The target is the anaerobic ribonucleoside-triphosphate reductase activating protein from Actinomycetes.

Target sequence: MPRVSRVSCPITALGPGRRMVVWFQGCPLACTGCLARDTWSPSGGSDLALPTLERMWREALEHGMDGLTVSGGEPLAQPDELAELLEMAAAVRDELGREADLLVYTGYEPDEVDMAPLRRADAVITGRYDAARPTRLIWRGSANQVLTPRTELGHARYDRHLDHEPERPPMQFSVDGANVWFAGVPARGAMARLERALRARGVTFEGVTWRP

Starting minibinder, 75 residues: MAKFFLSFSPPPPTSSDYDDDDEDYDEEARTRKIYYFRVVDVKSEEELKRTLRKVAEIADEVLEEDADLEISEVL

Predicted complex (target, then binder):
Amino acid sequence: MPRVSRVSCPITALGPGRRMVVWFQGCPLACTGCLARDTWSPSGGSDLALPTLERMWREALEHGMDGLTVSGGEPLAQPDELAELLEMAAAVRDELGREADLLVYTGYEPDEVDMAPLRRADAVITGRYDAARPTRLIWRGSANQVLTPRTELGHARYDRHLDHEPERPPMQFSVDGANVWFAGVPARGAMARLERALRARGVTFEGVTWRP
Amino acid sequence: MAKFFLSFSPPPPTSSDYDDDDEDYDEEARTRKIYYFRVVDVKSEEELKRTLRKVAEIADEVLEEDADLEISEVL
């Protein structure tokens, strides 16, 4: 069973169109200065059965989602579970006749890891976040990260975005009860500015995940 | 467009002694591509909804030049 920290739908900030996103729990890479307290801990998250993920994916496709994005800590830290998820996702979309692509984020470079678990991915984004190498490339957080289409569908959906530098990168705001979350890659300092503005206008909140 | 689906809330971060003067502190969240907090000190569901709309409005203002922000309708 994959250990996941979050499954959310719809997401519009992590790949083309409206997506279901699965964030895997745990990250052995521990980027310099990158200690994600909620998605990197091996003790966090929840074991999620593949039949449960299949039901969610079927529902997402029935509601017109354009793809699946797998991110989180490090999806390749659970390679068998990742491969099973991607095989299920591809089989279900083919059964339903949907052109929904599969995108995977990994902090590994292709020469560091067996890429076989990514066989069904239509595109991958590889590379560790590196704060010293800023970028304006869509969906990428640093200039060392590479978007690679891997299939005919991947090329159809992603080729135009390889060098795409939007003036305003996509972000999404959403709520779940009293819980607020944003998905995407914001400009540097934007979350700190938001935090200050919220407090100045009398919003009381806790559990901020972008600082300890 | 239909909106829905499961989201598991992460456990809250453990507080620790950090230097709060670093405006580039959010680098850790940039790897995750998800940012989270919880609204507190509201006394009713009606007040919560008003506060969440206020949060959305402030985010739209603050991030206007930095992002193409989509606000999911949940209220």

All the structures and binding outcomes here are computed predictions rather than measurements.

## L6M

L6M is predicted to be tolerated, with no net benefit. In the binder's N-terminal loop, leucine has no stable partner, while methionine touches target C9 and M56 and forms a backbone hydrogen bond with C9. Despite these additions, the starting design remains the parent, the best design so far.

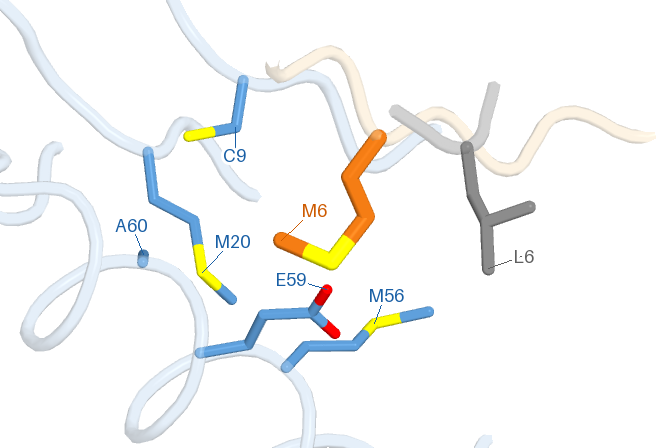
L6M near target C9, M20 and M56, with the old binder overlaid on the new pose (old side chain gray, new orange, target blue). In every panel, a dashed line is a polar contact in that particular model; the text goes by what most predictions agree on, which may be fewer bonds.

## E73L

E73L is expected to enhance affinity. Just beyond the binder's second strand, glutamate makes no lasting contact, whereas leucine rests against target V175. This hydrophobic pairing plausibly outweighs the hydrogen bonds that neighboring binder S72 loses. The variant becomes the parent.

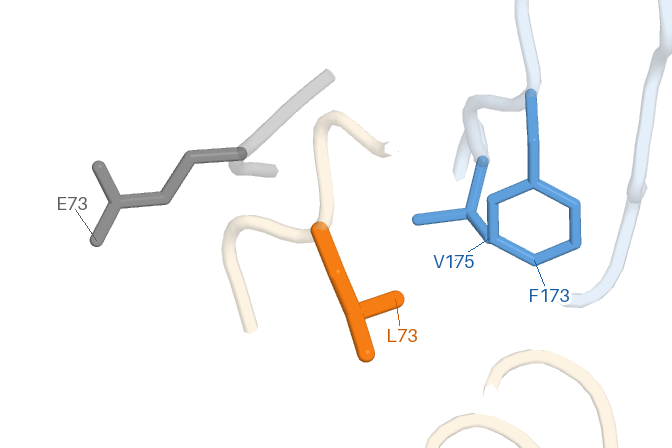
E73L beside target F173 and V175.

## F8Y, Y18E and D68N

Together, F8Y, Y18E and D68N leave predicted affinity about the same. Binder loop position 8 releases a patch around target V4 and S5, and position 18 in the first helix loses target P212. On the second strand, asparagine keeps aspartate's backbone bonds to target P169 and M171, suggesting that the charge is dispensable. The parent stays.

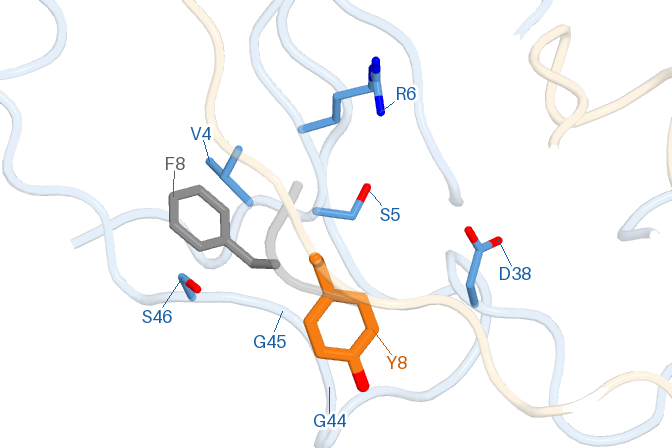
F8Y with target V4, S5, D38 and S46.

## S7T

S7T is predicted to be neutral and is not kept. The binder's loop serine only grazes the target, while threonine lies against target R6 and hydrogen-bonds to it. Elsewhere, binder Y25 loses target W210, which may offset the gain.

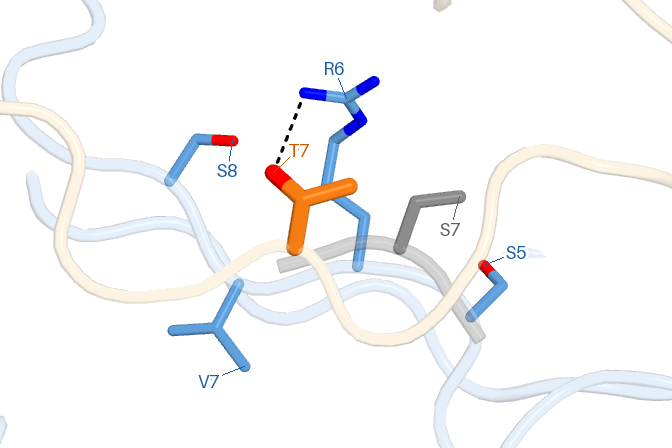
S7T among target S5, R6, V7 and S8.

## F4Y

F4Y is expected to make little difference to affinity. The ring leaves target V7, M20 and M56 for P10, S174 and W181, while the backbone bond to target C9 holds. The binder's loop seems to have several comparable resting places, and the parent is unchanged.

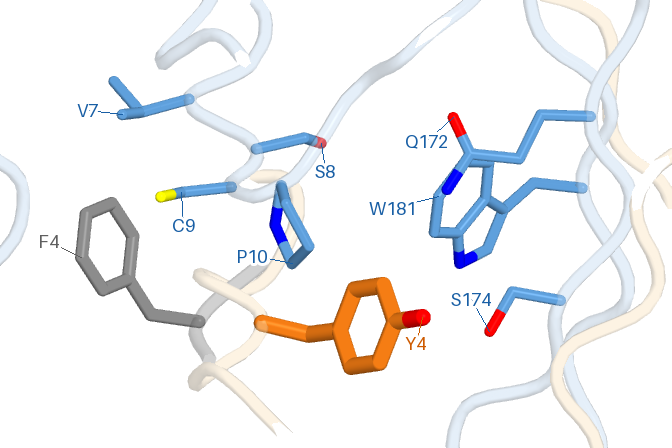
F4Y with target C9, P10, S174 and W181.

## F8Y, Y18S and R32K

The combination of F8Y, Y18S and R32K is predicted to be tolerated. At the end of the binder's first helix, lysine gives up arginine's salt bridge to target D38 but still bonds to the backbone of target T209. Binder positions 8 and 18 again shed contacts at little apparent cost. None of these mutations is adopted here.

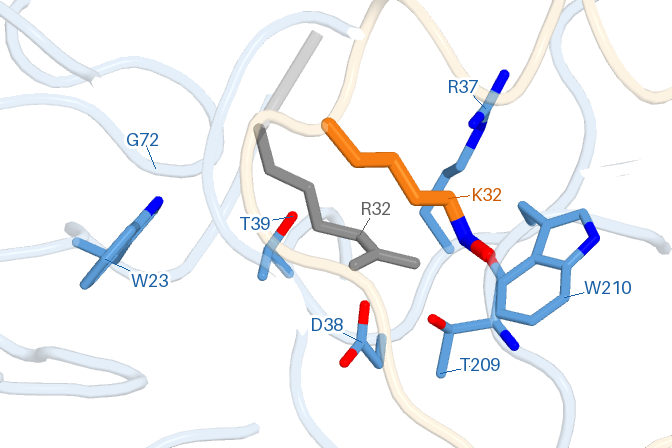
R32K near target W23, D38, T39 and T209.

## Y36W, R38Q and L63Q

Y36W, R38Q and L63Q together are predicted to be severely damaging, and the binder can no longer be placed reliably. In the retained parent, Y36 and R38 on the first strand make backbone bonds to target T209 and E206, while L63 on the second helix touches target A190. A bulky tryptophan might disturb the strand pairing, but no single mutation can be blamed.

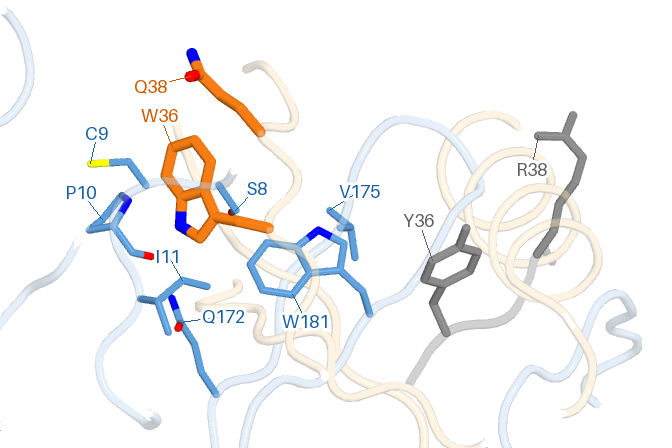
Y36W and R38Q overlaid on the parent's pose, with target residues including Q172, V175 and W181.

## D66K

D66K is expected to reduce affinity sharply. In the loop after the binder's second helix, aspartate forms a salt bridge with target R193 and touches target A190. Lysine holds neither contact, and the binder shifts. Placing a positive charge by that arginine probably turns attraction into repulsion, so the parent's aspartate, which stays, is the better match.

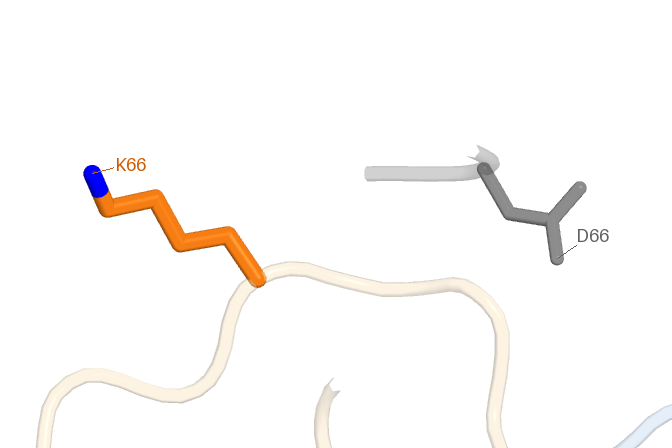
D66K with the old binder overlaid on the new pose and no target residue near enough to show.

## F8Y, Y36G and E64S

F8Y, Y36G and E64S are jointly predicted to be advantageous. Glycine removes the binder ring that lay against target R6 and W181, yet preserves the backbone bonds to target T209. Binder S64 likewise keeps its backbone bond to target R168, while binder Y8 makes only glancing contact.

Binder I34 now reaches target A183, and binder L63 reaches target F182. Removing bulk may let the interface settle more snugly, though the credit belongs to the set. All three mutations join E73L in the new parent.

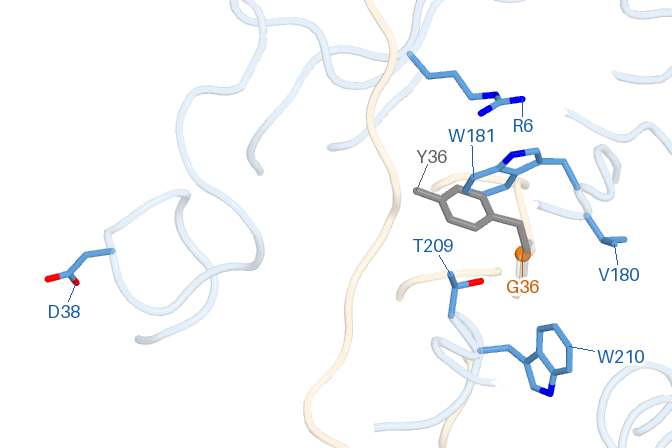
Y36G with target R6, W181 and T209.

## F4W, E28R and L69K

Combining F4W, E28R and L69K is expected to reduce affinity, so the parent stands. Tryptophan finds target C9, and binder position 28 remains peripheral. On the second strand, however, lysine loses leucine's packing against target M171 and Q172. Trading that hydrophobic contact for a charge is a likely cause, though it is not tested alone.

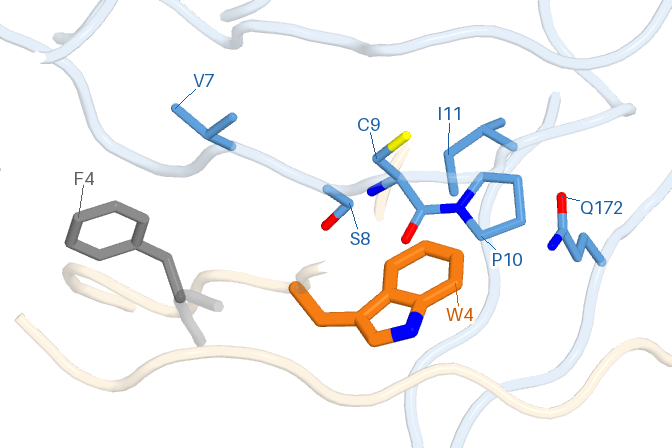
F4W near target S8, C9 and P10, with the old binder overlaid on the new pose.

## R30D, A59Q and E70Q

The variant carrying R30D, A59Q and E70Q is expected to reduce affinity greatly and yields no trustworthy bound structure. In the parent, which stays, R30 contacts target Y129 and the P186 backbone, A59 nestles against target F173 and F182, and E70 hydrogen-bonds to target T12. Aspartate cannot replace arginine as a hydrogen-bond donor, and glutamine may crowd the aromatic patch, but the effects cannot be separated.

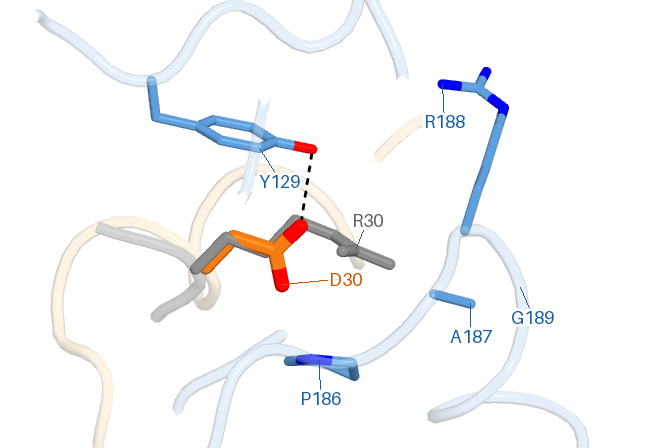
R30D near target Y129, P186 and R188.

## Y35V, K54D and I71K

Y35V, K54D and I71K are predicted to be damaging as a group and are dropped. On the binder's first strand, valine keeps target W210 but falls short of P186 and M191. In the second helix, aspartate loses lysine's contacts with target R201 and V203. The pose shifts, though binder position 71 still touches target F173. Either set of lost contacts could explain the decline.

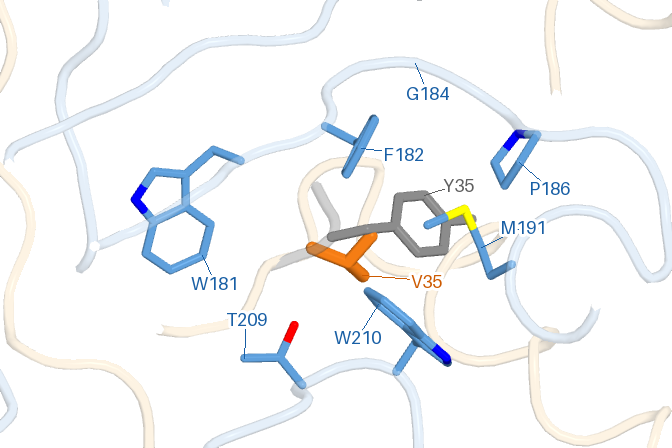
Y35V among target F182, P186, M191 and W210.

## D17G

D17G leaves expected affinity essentially unchanged. This aspartate in the binder's first helix has no stable target partner, and glycine merely brushes target P212. The position appears to contribute little, and the parent is retained.

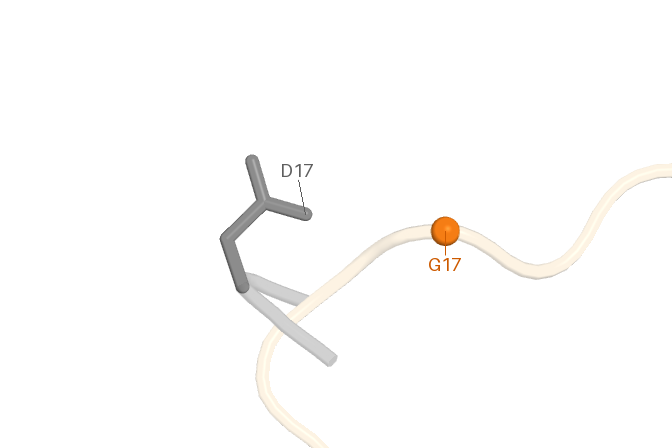
D17G with the old binder overlaid on the new pose and no target residue within drawing range.

## A59L

A59L is predicted to be highly damaging. Alanine on the binder's second helix fits against target F173 and F182, whereas leucine contacts F173 and L194. Along the same helix, binder K54 loses its packing with target R201 and V203. The larger side chain probably wedges the helix out of its close fit, even though the surroundings are hydrophobic. Alanine stays.

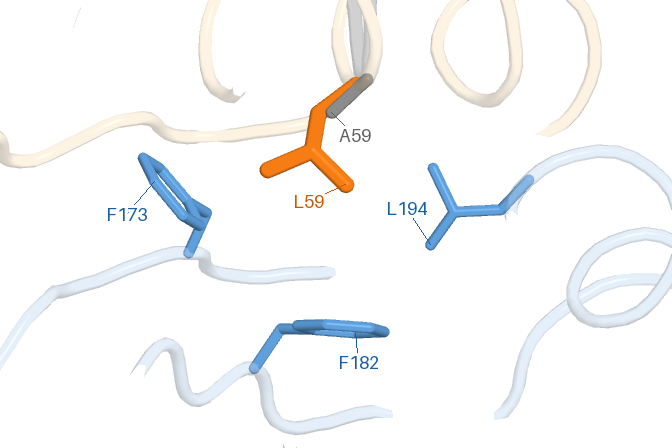
A59L against target F173, F182 and L194.

## P11N, E27D and I34Q

P11N, E27D and I34Q are predicted to be tolerated together, although the pose shifts. On the binder's first strand, glutamine keeps isoleucine's contacts with target W23 and W181 and hydrogen-bonds to target R6, perhaps compensating for lost packing. Binder D27 still meets target Y129, and binder N11 only skims the surface. The parent is unchanged.

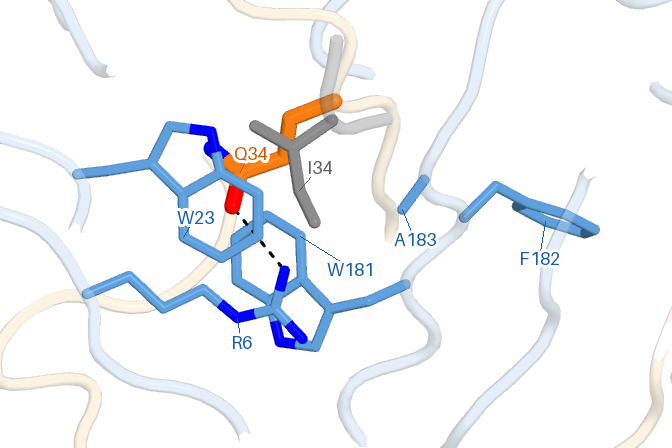
I34Q with target R6, W23, W181 and A183.

## F4T, V62R and D66W

With F4T, V62R and D66W, predicted affinity holds roughly level. Binder T4 hardly engages, and binder position 62 keeps target L194 while trading R193 for A197 as the pose shifts. Tryptophan retains target A187 but loses the salt bridge to R193. That bridge therefore seems replaceable in this combination, hinting that D66K suffers from more than its loss. The variant is not adopted.

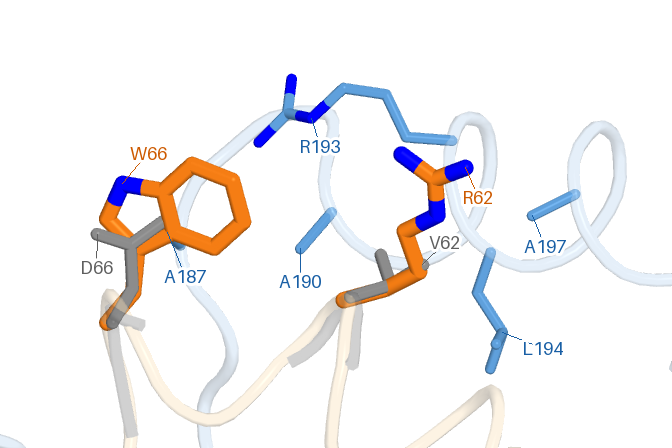
D66W and V62R near target A187, R193, L194 and A197.

## The final design

The best design carries F8Y, Y36G, E64S and E73L. It is predicted to bind better than the starting design, with a confidently modelled interface.

Final sequence: MAKFFLSYSPPPPTSSDYDDDDEDYDEEARTRKIYGFRVVDVKSEEELKRTLRKVAEIADEVLSEDADLEISLVL

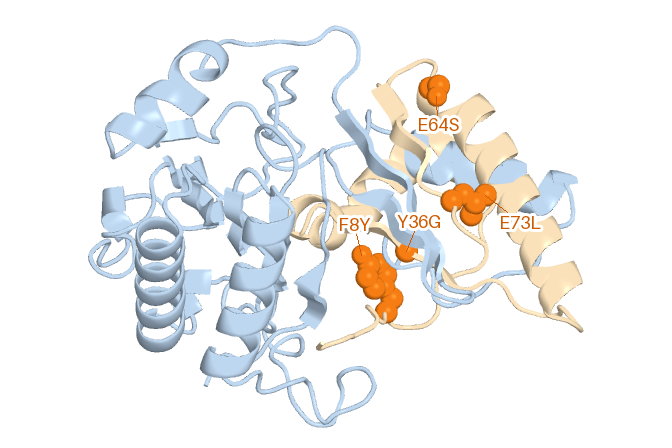
The final complex, with the target pale blue, the binder pale orange and the mutated side chains as orange spheres.

## What this target wants

The predictions favor two binder strands that pair with the target's backbone, one along target A178 to G184 and T204 to T209, the other along target P169 to F173. Hydrophobic side chains support this pairing: aromatic Y35 and F37 on the binder's first strand, L69 and I71 on its second, and L73 against target V175. Binder position 36 can do without a side chain.

On the binder's second helix, the models favor a small residue at 59 facing target F173 and F182, with hydrophobic V55 and I58 nearby. They also support keeping binder R30 and K54, which donate hydrogen bonds to the target's backbone, although the evidence for these, as for Y35 and L69, comes from combined mutations.

The clearest predicted liabilities are bulk at binder position 59 and lysine at 66, near target R193. Extra contacts from the binder's N-terminal loop bring no predicted gain on their own.